A site that mixes greasy side chains with charged loops and exposed backbone poses a chemical problem: a binder must cover the nonpolar surface without stranding the polar groups. Here that site belongs to a bacterial putative restriction endonuclease domain-containing protein, and its partner is a helical, 68-residue minibinder. All structures and binding outcomes are computed, not measured.

Target: MAAPQRLLTGAFTVETYHRLGELGVFHEDDRVELINGQVVPLTPIGDAHAACVQRLSTYLGQRMQLPVFVSTQNPVVLDPRWEPQPDIAVARREAGLAGHWRVTARDVLLIIEVADSSLPYDRDVKIPQYAESGIPEAWLVDVNAERISVYRDPGPQGYRKVAEFSRGETLRPMRLPATEITTEEILG

Starting binder: MDPETREILQELFERRRKAKNLDERLKVLRRYLKRFKKMYKENPSEDIEEAILLVKFQIDIVEAMKAQ

Folding the sequences together gives this model.
Amino acid sequence: MAAPQRLLTGAFTVETYHRLGELGVFHEDDRVELINGQVVPLTPIGDAHAACVQRLSTYLGQRMQLPVFVSTQNPVVLDPRWEPQPDIAVARREAGLAGHWRVTARDVLLIIEVADSSLPYDRDVKIPQYAESGIPEAWLVDVNAERISVYRDPGPQGYRKVAEFSRGETLRPMRLPATEITTEEILG
Amino acid sequence: MDPETREILQELFERRRKAKNLDERLKVLRRYLKRFKKMYKENPSEDIEEAILLVKFQIDIVEAMKAQ
Repeated sequence: MAAPQRLLTGAFTVETYHRLGELGVFHEDDRVELINGQVVPLTPIGDAHAACVQRLSTYLGQRMQLPVFVSTQNPVVLDPRWEPQPDIAVARREAGLAGHWRVTARDVLLIIEVADSSLPYDRDVKIPQYAESGIPEAWLVDVNAERISVYRDPGPQGYRKVAEFSRGETLRPMRLPATEITTEEILG
Repeated sequence: MDPETREILQELFERRRKAKNLDERLKVLRRYLKRFKKMYKENPSEDIEEAILLVKFQIDIVEAMKAQ
């Protein structure tokens, strides 16, 4: 009997997804992530999105001290079938930045997704997954509407608390209450 | 994976890397898909079947990127 074809059936795990990369299956220009066992391309990045990510990375990075750090557009392993690339992940790791590692759900204090053209995907696919994975807090930055949704209290049916912020306000991560960032700093 | 199948996959990866755009990359992928399917008909094997699935998967990725 032939061996199981799990690697190539379209229901990938993080392990089989990483093996595809080791085999050379992904072209160097392929920007992909693993979502619910499916390998999907990342949404193309426009100028407004890139500027917002840069502001978040810079301002939050300046306000963090190890072992808390900012991870920008790097993979996060949420569970065997979910390895998204969030725009920002604020994480805590006792070893800090030493070694070769990947951020996992247990490391994460906050995830931020910046949505330009990707708002429905981020809101309806990624945010619910972050809640299911136990990510304590997620922000969704809608650069077009200039609105930031803050999701808290994760559970299997999603986040139980949502608050919206607009220009003139200040946000504070729940797990980092001494850290502040203004909506003007995020939105530019 | 057997050496012949691996060598043909490496050839595919090299030609794919030289493609200038997504349409050209898709043409390369479809050429190799046809080649592997012919090889499978002549001498079925798990390694050739796996190569076919890898190429089909790459085609799916390229088509998804084009739809953006």

## Mutant 1: position 61

How does isoleucine 61 to leucine affect the predicted favourability of binding? It rises sharply, making this the running best. On the binder's third helix, Ile61 touches only target Phe26, whereas leucine also reaches Val32 and Pro41. Its branching probably suits this nonpolar patch, outweighing a lost hydrogen bond from binder Arg25 to target His27.

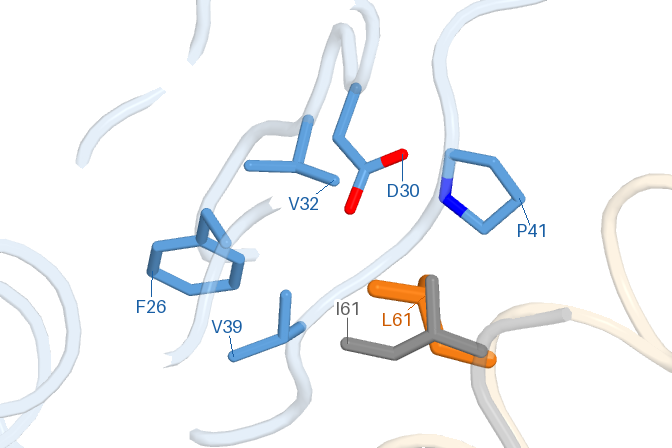
Isoleucine 61 (gray) to leucine (orange), with target residues including Phe26, Val32 and Pro41 in blue. Dashes in these pictures mark polar contacts in a single prediction; only those that persist from model to model count as bonds in the text.

## Mutant 2: positions 17 and 25

Do arginine 17 to phenylalanine and arginine 25 to serine enhance affinity over the running best? No, predicted affinity is greatly diminished. Binder Arg17 only grazes the target, while Arg25 lies against target His27 and forms a salt bridge with Asp30. The mutant cannot be placed reliably, and neither edit can be blamed alone.

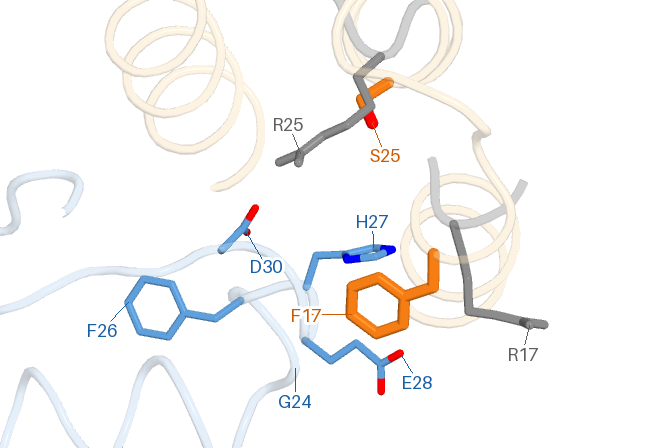
Arginine 17 to phenylalanine and arginine 25 to serine, near target His27, Glu28 and Asp30.

## Mutant 3: positions 17 and 57

Do arginine 17 to leucine and phenylalanine 57 to methionine strengthen or weaken the complex? They weaken the modelled complex severely. Leu17 meets target His27, but Met57 loses the ring's contacts with target Leu20 and Val25, and binder Leu61 leaves target Phe26. The thinner methionine may underfill this hydrophobic pocket.

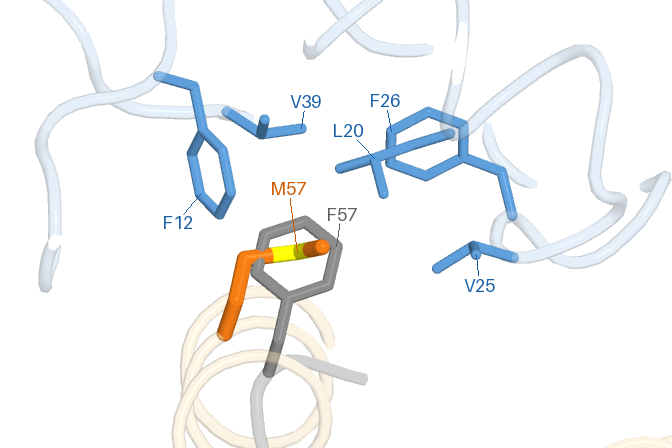
Phenylalanine 57 to methionine, among target Phe12, Leu20, Val25, Phe26 and Val39.

## Mutant 4: position 61

Does leucine 61 to phenylalanine loosen or tighten the binder's grip? The predicted grip loosens greatly. The ring gains target Asp30 and Val40 but loses Phe26, and binder Phe13 parts from target Val25. The extra bulk seems to displace the surrounding interface.

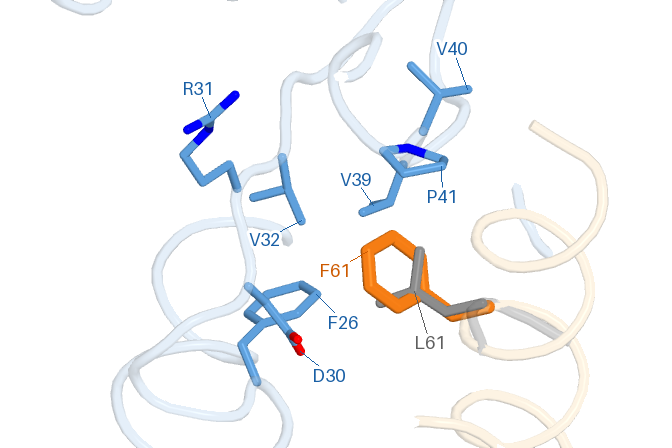
Leucine 61 to phenylalanine, beside target Phe26, Asp30, Val32, Val40 and Pro41.

## Mutant 5: position 25

Does the arginine 25 to glutamate mutant bind better or worse than the running best? It is predicted to bind far worse. This second-helix edit puts a negative charge where a positive one pairs with target Asp30. Repulsion is plausible, though no dependable bound structure emerges to confirm it.

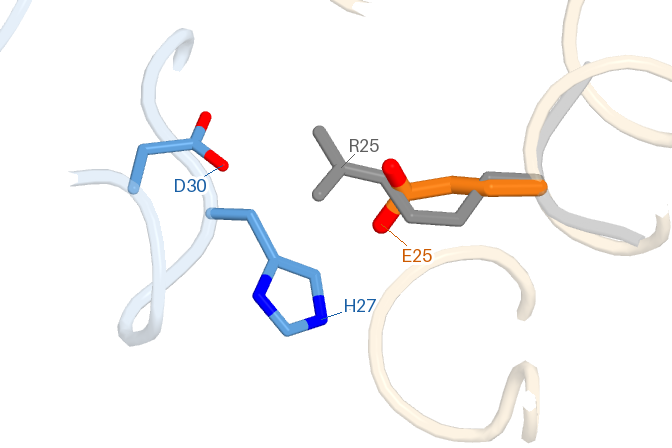
Arginine 25 to glutamate, overlaid on the earlier pose beside target His27 and Asp30.

## Mutant 6: position 50

How does glutamate 50 to alanine affect the computed favourability of binding? It goes down. Glu50, on the third helix, merely brushes target Met1 and Pro4, and alanine makes no lasting contact. Such faint contacts do not explain the drop.

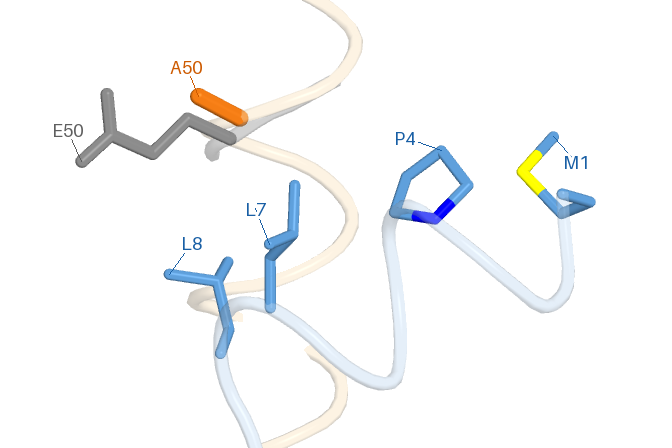
Glutamate 50 to alanine, near target Met1, Pro4, Leu7 and Leu8.

## Mutant 7: positions 48 and 53

Do isoleucine 48 to valine and leucine 53 to phenylalanine enhance affinity? Yes, predicted affinity rises, and both join the running best. Position 48 makes no stable contact either way. Leu53 only skims target Leu8, whereas Phe53 rests on target Leu7 and Phe12. The ring's longer reach may help, though this mutant does not separate the edits.

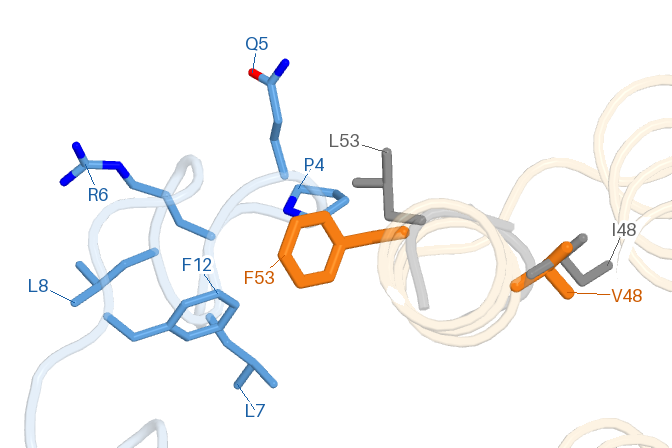
Leucine 53 to phenylalanine and isoleucine 48 to valine, with target Leu7, Leu8 and Phe12.

## Mutant 8: position 46

Does glutamate 46 to aspartate strengthen or weaken the complex? It is predicted to do neither, so glutamate stays. Glu46 has no regular partner here, and aspartate gains a backbone hydrogen bond with target Arg6. That bond may simply replace one to water.

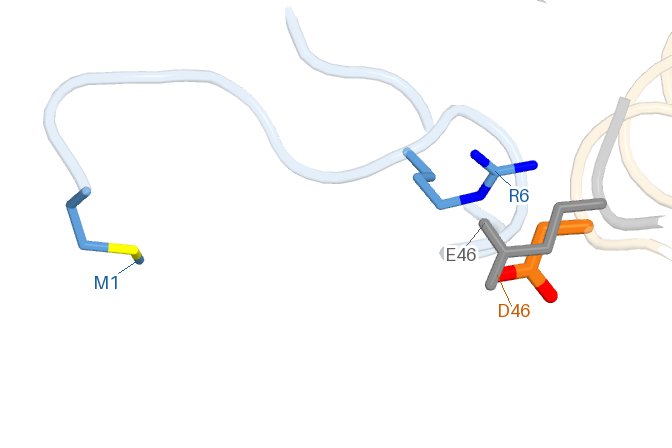
Glutamate 46 to aspartate, near target Met1 and Arg6.

## Mutant 9: positions 54 and 57

Do leucine 54 to tyrosine and phenylalanine 57 to methionine loosen or tighten the grip? The modelled grip is much looser. Tyr54 keeps target Val25 and adds Leu20 and Leu23. However, Met57 again loses target Leu20 and Val25, and binder Leu61 again loses target Phe26. The repetition casts suspicion on methionine without isolating it.

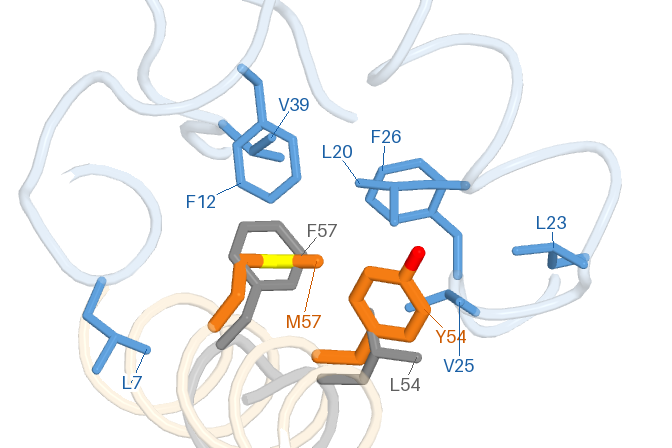
Phenylalanine 57 to methionine and leucine 54 to tyrosine, with target Leu20, Leu23, Val25 and Phe26.

## Mutant 10: positions 53 and 64

With phenylalanine 53 to leucine and alanine 64 to asparagine, is binding better or worse? Worse; predicted binding drops. Leu53 gives up target Leu7 and Phe12 for a glancing touch on Leu8. Asn64 meets target Pro41 as alanine does, but brings a polar amide to a nonpolar ring. Either edit could contribute.

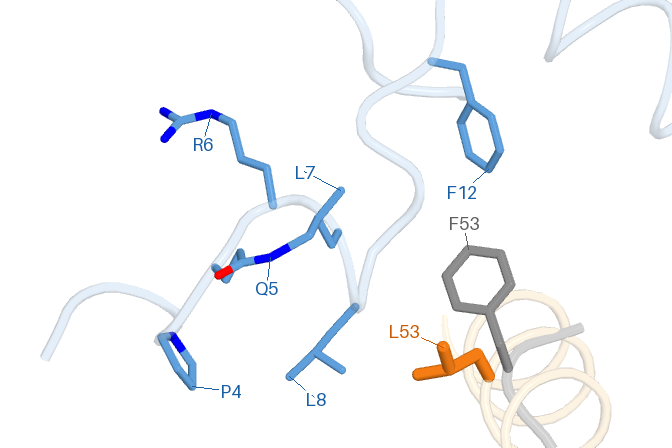
Phenylalanine 53 to leucine, near target Leu7, Leu8 and Phe12.

## Mutant 11: position 53

How does phenylalanine 53 to histidine affect the predicted favourability of binding? It falls. Histidine settles on target Leu8 instead of Leu7 and Phe12. This lone edit suggests that the patch prefers a larger, less polar ring.

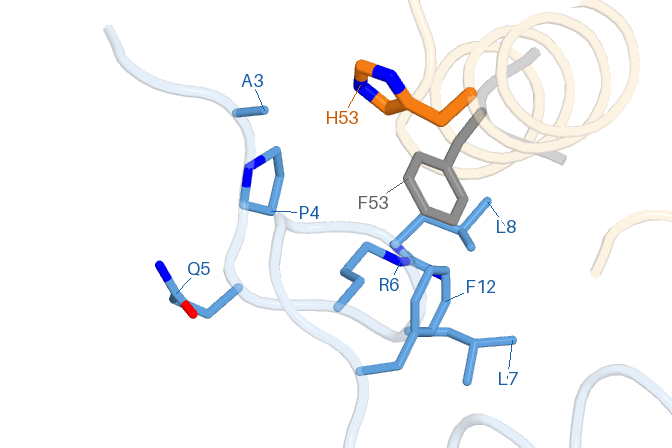
Phenylalanine 53 to histidine, beside target Leu7, Leu8 and Phe12.

## Mutant 12: position 65

Does methionine 65 to asparagine enhance affinity? No, computed affinity is diminished. Late in the third helix, methionine spans target Asp30 and Pro41. Asparagine keeps only the proline, with which binder Gln68 loses its packing contact. Binder Arg25 gains a salt bridge to target Asp29, apparently too little compensation.

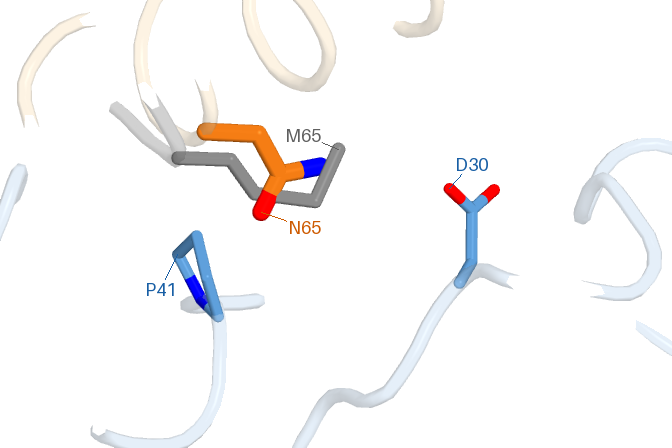
Methionine 65 to asparagine, beside target Asp30 and Pro41.

## Mutant 13: position 49

Does glutamate 49 to aspartate strengthen or weaken the complex? Neither; predicted strength is about the same, and glutamate stays. The charge is preserved and neither side chain consistently touches the target. A new contact between binder Phe57 and target Leu8 brings no evident benefit.

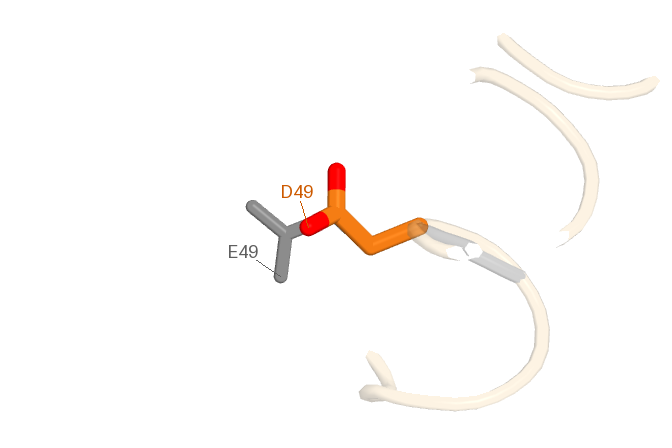
Glutamate 49 to aspartate, with the old binder overlaid on the new pose and no target residue nearby.

## Mutant 14: position 12

Does leucine 12 to glutamine loosen or tighten the grip? It tightens the predicted grip, and the edit enters the running best. Neither residue at this first-helix position holds on to the target, so the contacts leave the gain unexplained.

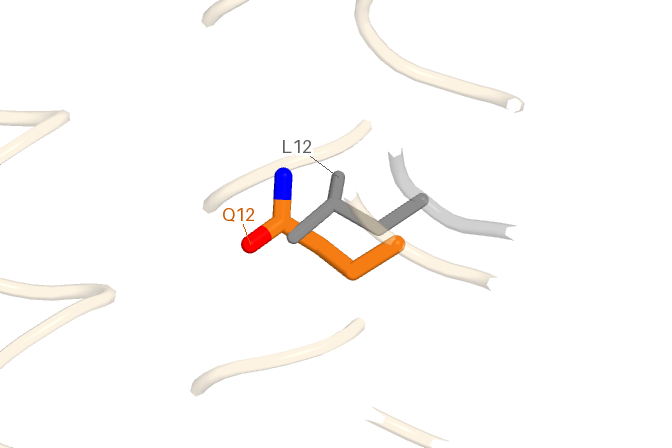
Leucine 12 to glutamine, with no target residue close enough to draw.

## Mutant 15: position 57

Does the phenylalanine 57 to tryptophan mutant bind better or worse? It is expected to bind far worse. Both rings touch target Phe12, Leu20, Val25, Phe26 and Val39, and binder Arg17 gains a backbone hydrogen bond with target His27. The contacts show no cause, but the larger ring may crowd the pocket.

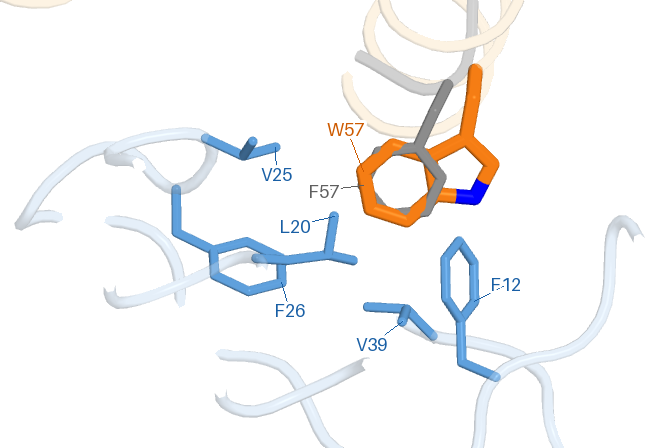
Phenylalanine 57 to tryptophan, among target Phe12, Leu20, Val25, Phe26 and Val39.

## What this target wants

The overall best combines isoleucine 61 to leucine, isoleucine 48 to valine, leucine 53 to phenylalanine and leucine 12 to glutamine. It has a confidently modelled interface and is predicted to bind far better than the start.

Final binder: MDPETREILQEQFERRRKAKNLDERLKVLRRYLKRFKKMYKENPSEDVEEAIFLVKFQIDLVEAMKAQ

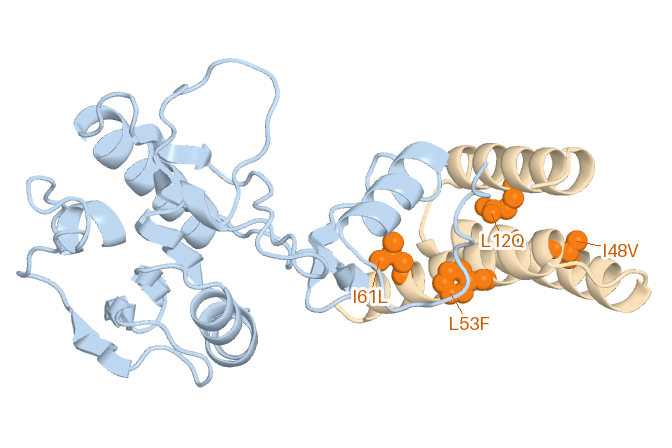
The final complex, with the target pale blue, the binder pale orange and the changed side chains as orange spheres.

The predictions favour a closely fitted nonpolar stripe along the binder's third helix. Phe57 occupies the main pocket, Phe53 covers the target's Leu7 to Phe12 loop, Leu61 bridges target Phe26, Val32 and Pro41, and the long Met65 reaches target Asp30 and Pro41.

Around this stripe, they favour positive Arg25 opposite target Asp30, and glutamate over alanine at position 50. In the final model, binder Glu46, Asp47 and Glu50 pair with target Arg6, while binder Arg16 and Gln68 hydrogen-bond to the target's backbone. Glutamine is preferred at binder position 12, for reasons unknown.

The predictions argue against oversized rings at binder positions 57 and 61, smaller polar residues at 53 and 65, a negative charge at 25 and, less certainly, methionine at 57.